# Reshaping an antibody against a Ferrimonas cytoplasmic protein

The target is a cytoplasmic protein from Ferrimonas, or possibly one domain of it: MSDNISQSAPIESIAAYLKQVHGYDQARAWQEAETVVAEFKKMQRLGYIQGWYFDEQGHLDLIPSDDVLHRLGNK

The starting antibody Fv, numbered sequentially along each chain: VH: EVQLVQSGAEVKKPGSSVKVSCKASGGSSKLEVISWVRQAPGQGLEWMGGIIFDLGIANYAQKFQGRVTITADESTSTAYMELSSLRSEDTAVYYCARSDIADPHYFDSWGQGTLVTVSS VL: NFMLTQPHSVSESPGKTVTISCTRSSGSISSNFVYWYQQRPGSAPTTVIYRDDQRPSGVPDRFSGSIDSSSNSASLTISGLKTEDEADYYCQSYAGFWQAPVFGGGTKLTVL

Modelled complex:
């Protein structure tokens, strides 16, 4: 139905992304991925996003909440 | 209505750092994004990065990753941009700009700009 | 990544109409909002169009924005040109909600 946290990119994918783009080792990448997920969950709890994903080009991006999409006219 | 007031012009040597401030006043209670956009002489606008003011979550343009740090001090309503390892091509006017997180690409208010000159 | 291409300069007489184009190099122009900024010499930019075709309060209705999916472009149209409209104009768009915005190269409007 609506997007939720279970439909967002898993922390493992974010850690892999951070390793690839920033050259972090596994431990650093996991620690940074935990921080990123915590920040996104905070934005989700505040009603700004409903999830996060990797686009076709591999960029990490946010999914606006339904309330935000309604205000913007569905883009 | 939000007003953004930036710190004054700076003259820097290559290899040094600069930190520019952007103080917001008259702001709403909504979550705000403060972005930094620069403009080299005779050139266009270039986005450097932005920060969600009350959360401290920053995002950076790939070009500046590793050289730029954007921070916010909620208690003084001030955002900062620090650019390190300065080169002559970093000579530009640096603007801060404000958006609402619900429309983060709409820069609805701009600071007056801060000229940073990098010369030997 | 993508680019937004604008004409370097345009000119037109007072009272006439000018259109400034903004062509997107990859991805669809209609998938993401377009914003337009006016910058007079020595001044910070100000918004004249947001979310494709909306005007902020205080911007006259002779400024309008439009999207043309077939040419993958956006346009800023200024009718009833006044000498005070002489400025640089930048379009801006993005590829994702929390991704870096991209500015066009800017167009210098001269009102002759």
């Amino acid at each position: 139905m609506s997007d939720n946290i279970s439909q967002s990119a898993p922390i493992e994918s974010i850690a892999a992304y951070l390793k690839q783009v920033h050259g972090y080792d596994q431990a650093r990448a996991w620690q940074e991925a935990e921080t990123v997920v915590a920040e996104f969950k905070k934005m989700q709890r505040l009603g700004y996003i409903q999830g996060w994903y990797f686009d076709e080009q591999g960029h990490l991006d946010l999914i606006p909440s339904d309330d935000v999409l309604h205000r913007l006219g569905n883009k | 209505e939000v007003q953004l007031v930036q710190s004054g012009a700076e003259v820097k040597k290559p290899g040094s750092s600069v930190k520019v401030s952007c103080k917001a006043s008259g702001g709403s209670s909504k979550l705000e994004v403060i972005s930094w956009v620069r403009q080299a002489p005779g050139q266009g606008l270039e986005w450097m990065g932005g920060i969600i003011f009350d959360l401290g979550i920053a995002n950076y343009a790939q070009k500046f990753q590793g050289r730029v740090t954007i921070t916010a001090d909620e208690s003084t309503s001030t955002a900062y941009m620090e650019l390190s390892s300065l080169r002559s091509e970093d000579t530009a006017v640096y603007y801060c700009a404000r958006s609402d997180i619900a429309d983060p690409h709409y820069f609805d208010s701009w600071g007056q700009g801060t000229l940073v000159t990098v010369s030997s | 990544n993508f680019m937004l291409t604008q004409p370097h300069s345009v000119s037109e007489s007072p009272g006439k109409t000018v259109t400034i184009s903004c062509t997107r190099s990859s991805g669809s122009i209609s998938s993401n909002f377009v914003y337009w900024y006016q910058q007079r010499p020595g001044s910070a930019p100000t918004t004249v169009i947001y979310r494709d075709d909306q005007r902020p309060s205080g911007v006259p209705d002779r400024f309008s924005g439009s999207i043309d999916s077939s040419s993958n472009s956006a346009s800023l149209t200024i009718s009833g040109l006044k000498t005070e409209d002489e400025a640089d104009y930048y379009c801006q768009s993005y590829a994702g909600f929390w991704q870096a915005p991209v500015f066009g190269g800017g167009t210098k409007l001269t009102v002759l």

Every structure and binding outcome here is predicted by computation, not measured.

## The light-chain CDR3 and heavy-chain CDR2

Q: What does light-chain Q99S do?

A: It ranks about level with the start, which remains the running best. Light-chain Gln99 hydrogen-bonds to the target's strand residues Asp55 and Asp61, while the shorter serine reaches only Asp61. The antibody also shifts, gaining and losing contacts elsewhere.

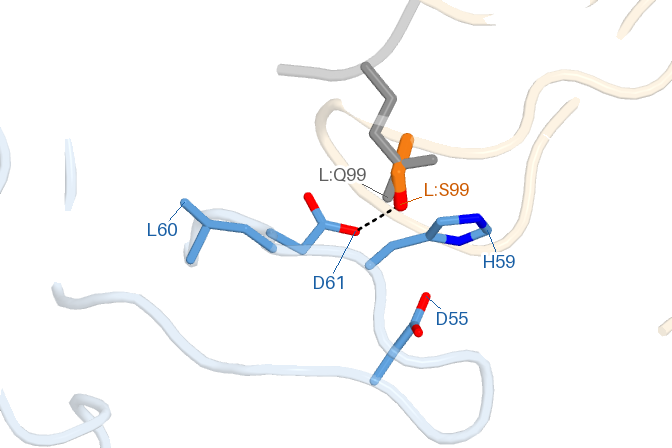
Light-chain Q99S near target Asp55 and Asp61, with the old side chain gray, the new one orange and target residues blue. The close-ups each come from a single predicted structure, whose polar contacts are dashed; the description keeps to bonds found in a majority of the models.

Q: How does heavy-chain L55T + light-chain F97H fare?

A: The pair underperforms in silico and is dropped. Heavy-chain Leu55 originally rests against target Lys42 and Met43, and light-chain Phe97 against target Leu62 and Pro64. More polar side chains may suit these largely greasy contacts poorly, but the candidate cannot be placed reliably, and neither change can be blamed alone.

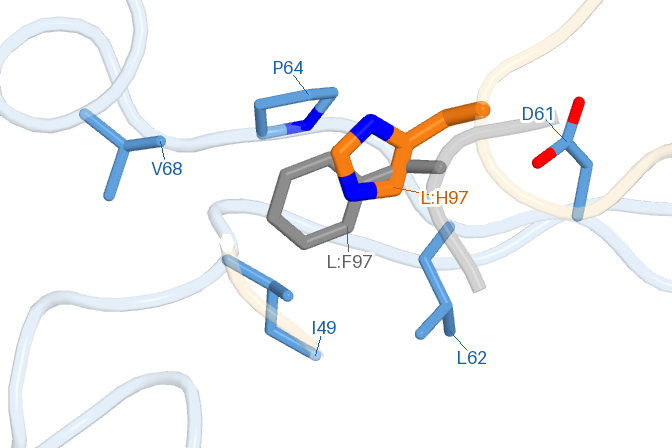
Light-chain F97H with target Asp61, Leu62 and Pro64.

## The target's C-terminal end and nearby strand

Q: What happens with light-chain N32R?

A: It is computed to be favorable and joins the running best. In CDR1, both asparagine and arginine only graze target Lys75. Elsewhere, heavy-chain Leu55 picks up target Tyr48, and heavy-chain Ile101 leaves target Met43. These contacts offer no clear explanation.

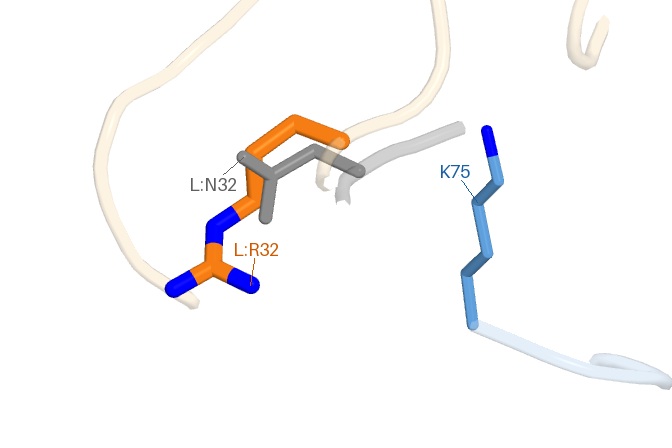
Light-chain N32R beside target Lys75.

Q: What comes of adding two hydroxyls with light-chain F33Y + F97Y?

A: The modelled interface improves, and both changes carry forward. Light-chain Tyr33 keeps the ring's contacts with target Leu72 and Lys75 and adds a hydrogen bond to the Leu72 backbone. Light-chain Tyr97 retains a backbone bond to target Asp61 and contact with Pro64, trading Val68 for Leu62. The new bond may contribute, though this candidate cannot separate the changes.

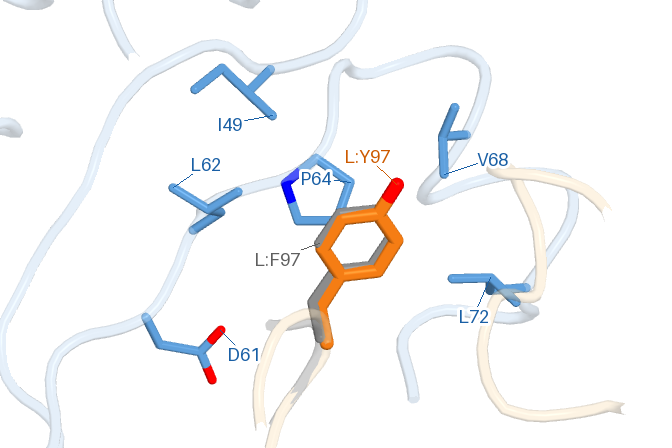
Light-chain F97Y among target Asp61, Leu62, Pro64 and Val68.

## The helix and loop facing the heavy chain

Q: How does heavy-chain L31H + I57Y compare?

A: It ranks worse and is set aside. Heavy-chain His31 lies against target Tyr48, as leucine does. Heavy-chain Tyr57 stays on target Glu39 but exchanges Met43 for Phe40. The ring might fit this helix less well than isoleucine, but contacts are also gained elsewhere, and the cause is unresolved.

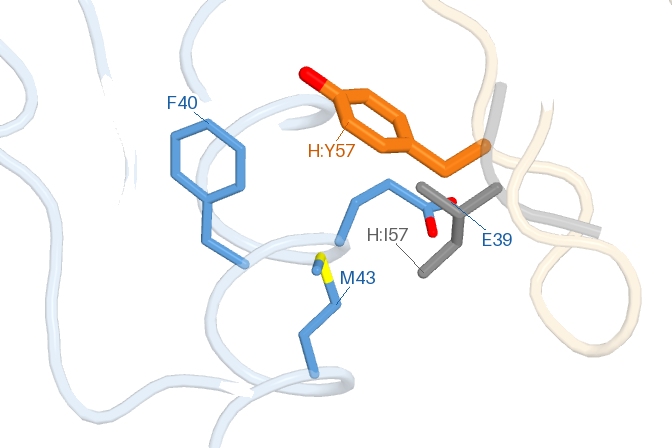
Heavy-chain I57Y with target Glu39, Phe40 and Met43.

## Light-chain contacts around target Leu72 and Asp61

Q: What if light-chain Y33D replaces the ring with an acid?

A: The computed effect is about neutral, so tyrosine stays. Aspartate makes no lasting target contact, giving up Leu72 and Lys75, and light-chain Ser30 loses its backbone bond to Lys75. Heavy-chain Ala102 now meets target Leu72, which may compensate.

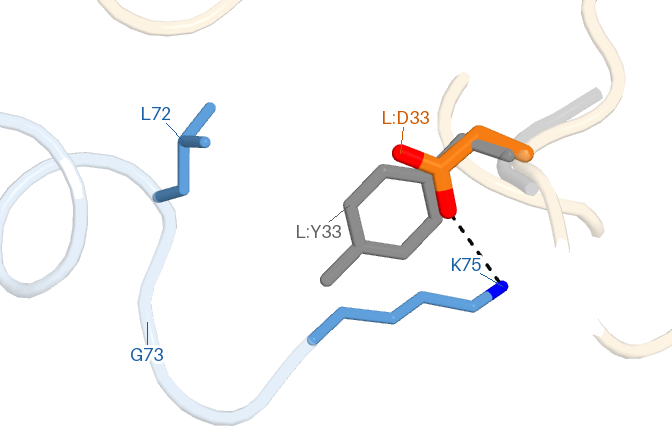
Light-chain Y33D near target Leu72, Gly73 and Lys75.

Q: Where does light-chain Q99T land?

A: It is expected to hurt and is not kept. Threonine still touches target Asp61 but loses glutamine's hydrogen bonds to both Asp55 and Asp61. Since serine keeps the Asp61 bond and holds level in the starting design, that bond may be the more important one.

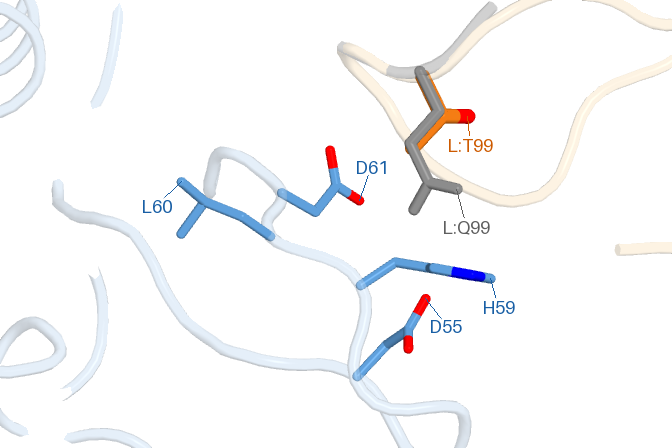
Light-chain Q99T beside target Asp55 and Asp61.

Q: What about an amide, with light-chain Y33Q?

A: The modelled interface deteriorates, and the running best stands. Glutamine preserves the bond to the target's Leu72 backbone and the contact with Lys75, but no longer nestles against Leu72. That loss alone is a poor explanation, because aspartate gives up more without penalty.

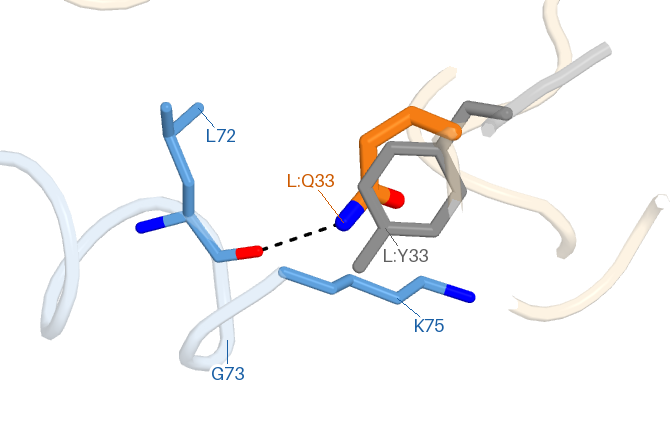
Light-chain Y33Q with target Leu72, Gly73 and Lys75.

Q: And a purely hydrophobic side chain, with light-chain Y33L?

A: The ranking hardly moves, so leucine is not adopted. It covers target Leu72 and Lys75 without tyrosine's hydrogen bond, while heavy-chain contacts rearrange around target Met43. The bond therefore looks dispensable here.

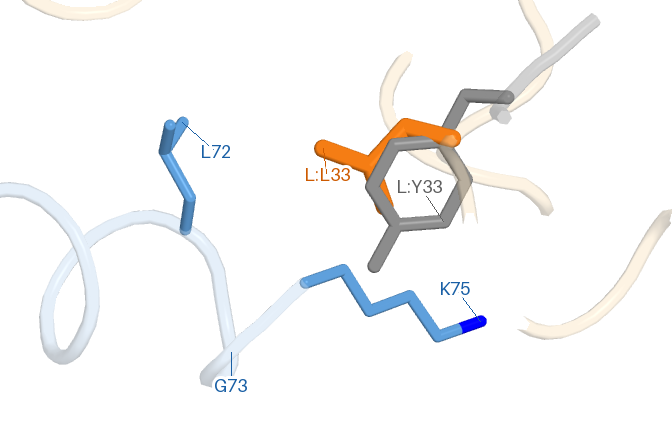
Light-chain Y33L alongside target Leu72, Gly73 and Lys75.

Q: What does reverting with light-chain Y97F show?

A: It performs about equally in silico, and tyrosine is retained. Phenylalanine keeps the backbone bond to target Asp61 and the contacts with Leu62 and Pro64, adding Val68. The hydroxyl seems unnecessary, which points tentatively to light-chain F33Y as the useful half of the earlier pair.

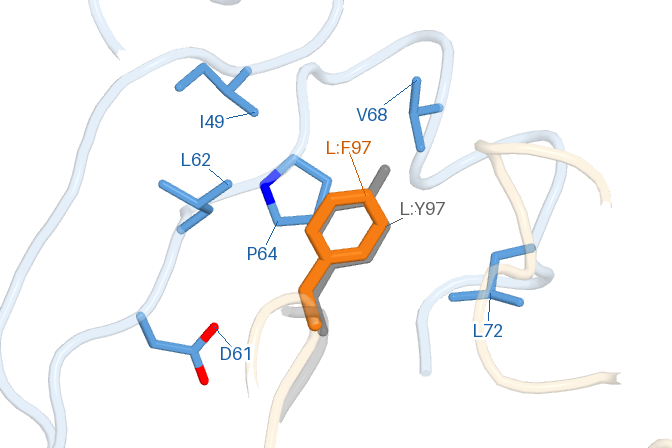
Light-chain Y97F among target Asp61, Leu62, Pro64 and Val68.

## The light-chain loops beside target Lys75

Q: What follows from reversing a charge with light-chain R32E?

A: The change is computed to be unfavorable, so arginine stays. Its glancing contact with target Lys75 gives way to no stable contact at all. An acid near a lysine might look attractive, but no salt bridge forms in the model.

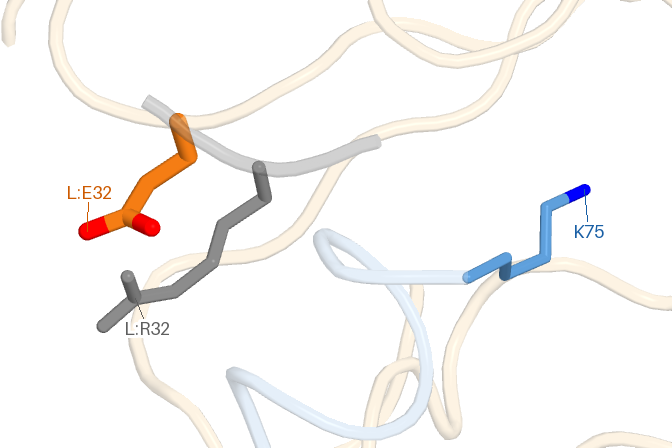
Light-chain R32E near target Lys75.

Q: How does a ring do there, with light-chain R32Y?

A: It ranks far worse and is discarded. Tyrosine, like arginine, only brushes target Lys75, and heavy-chain Ile101 even gains contact with target Tyr48. The contacts do not account for so large a drop.

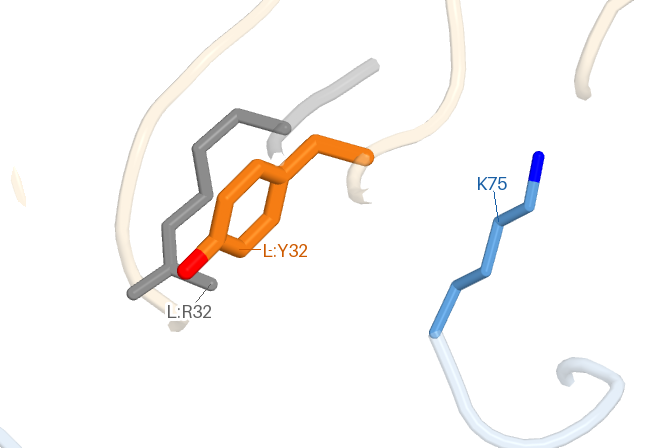
Light-chain R32Y beside target Lys75.

Q: What does the larger ring of light-chain Y33W bring?

A: The modelled interface is about as good as before, and tyrosine remains. Tryptophan hydrogen-bonds to the target's Leu72 backbone but loses the close fit against Leu72 and Lys75. Leucine makes the opposite trade with a similar result.

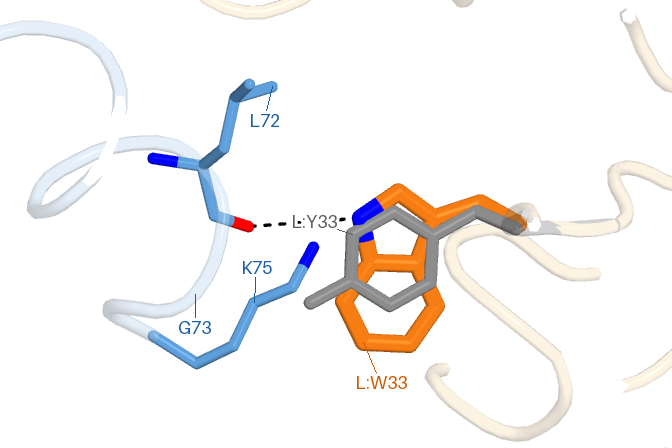
Light-chain Y33W with target Leu72, Gly73 and Lys75.

Q: What is the effect of light-chain Y33S + D52T?

A: It is expected to make little difference, and neither change is kept. Both new side chains lack a steady target partner. Tyrosine's contacts disappear, as do the salt bridge from light-chain Asp52 and the backbone bond from light-chain Ser30, both to target Lys75. Heavy-chain Ala102 again reaches target Leu72, perhaps offsetting the losses.

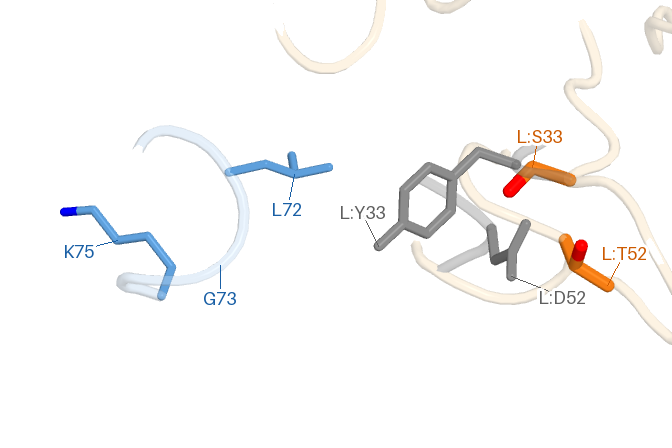
Light-chain Y33S + D52T near target Leu72, Gly73 and Lys75.

## The light-chain CDR3 beside target Asp61

Q: How does the loop respond to light-chain G96Y?

A: The candidate underperforms by a wide margin in silico, so glycine stays. Glycine only skims target Asp61, and tyrosine adds just a faint touch on target Tyr53. The antibody shifts, with heavy-chain Ile52 losing target Met43 and heavy-chain Leu55 losing target Tyr48 as other contacts form. The loop probably needs glycine's small size or backbone freedom.

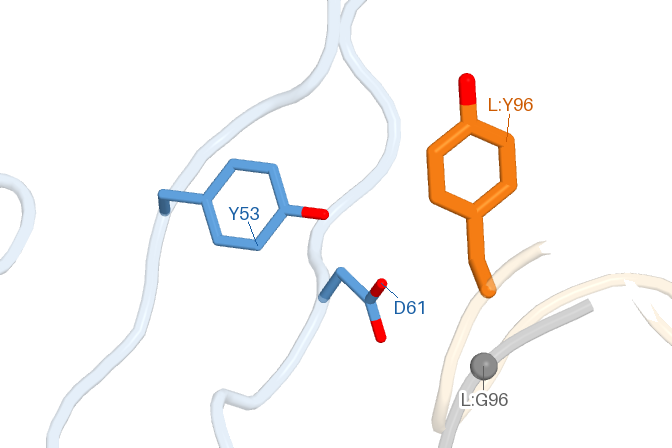
Light-chain G96Y with target Tyr53 and Asp61.

## The heavy-chain CDR1

Q: What does an acid do in heavy-chain L31D?

A: It outperforms the running best in silico and takes its place. Leucine leans on target Tyr48, whereas aspartate forms a salt bridge with target Arg71. Heavy-chain Ile101 picks up Tyr48, and light-chain Arg32 gains a hydrogen bond to the target's Lys75 backbone. Charge pairing plausibly helps, especially as Arg71 lies near the positive heavy-chain Lys30 in the starting design.

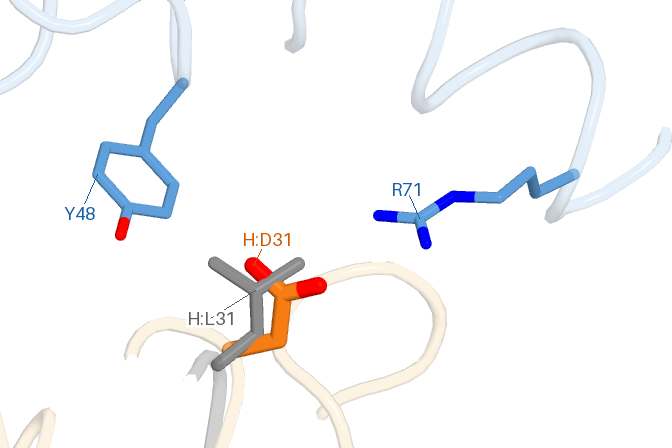
Heavy-chain L31D with target Tyr48 and Arg71.

## The whole interface

The best design combines heavy-chain L31D with light-chain N32R + F33Y + F97Y. It ranks far better than the start, and its interface is predicted with confidence.

Its sequence: VH: EVQLVQSGAEVKKPGSSVKVSCKASGGSSKDEVISWVRQAPGQGLEWMGGIIFDLGIANYAQKFQGRVTITADESTSTAYMELSSLRSEDTAVYYCARSDIADPHYFDSWGQGTLVTVSS VL: NFMLTQPHSVSESPGKTVTISCTRSSGSISSRYVYWYQQRPGSAPTTVIYRDDQRPSGVPDRFSGSIDSSSNSASLTISGLKTEDEADYYCQSYAGYWQAPVFGGGTKLTVL

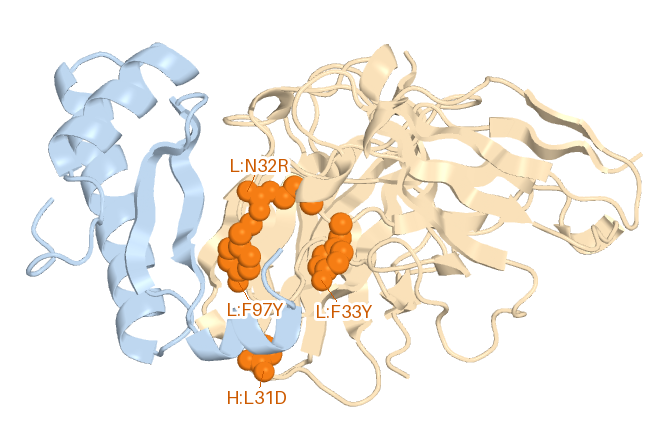
The final complex, with the target pale blue, the binder pale orange and side chains that differ from the start as orange spheres.

On the heavy chain, the predictions favor an acid at position 31, facing target Arg71. Hydrophobic heavy-chain Ile52, Leu55, Ile57 and Ile101 cover the target surface around Met43 and Tyr48, although none is tested alone.

In the light-chain CDR3, they favor glycine at 96, phenylalanine or tyrosine at 97 against target Leu62 and Pro64, and a side chain at 99 that hydrogen-bonds to target Asp61. That aspartate also bonds with light-chain Tyr97 and Trp98 through backbone hydrogen bonds. Near target Lys75, arginine is the preferred residue of those tried at light-chain 32, while light-chain 33 accepts tyrosine and several quite different alternatives.

The predictions argue against light-chain tyrosine at 32 or 96 most strongly, and also against light-chain Glu32, Gln33 and Thr99. Heavy-chain L31H + I57Y and heavy-chain L55T + light-chain F97H are disfavored as pairs.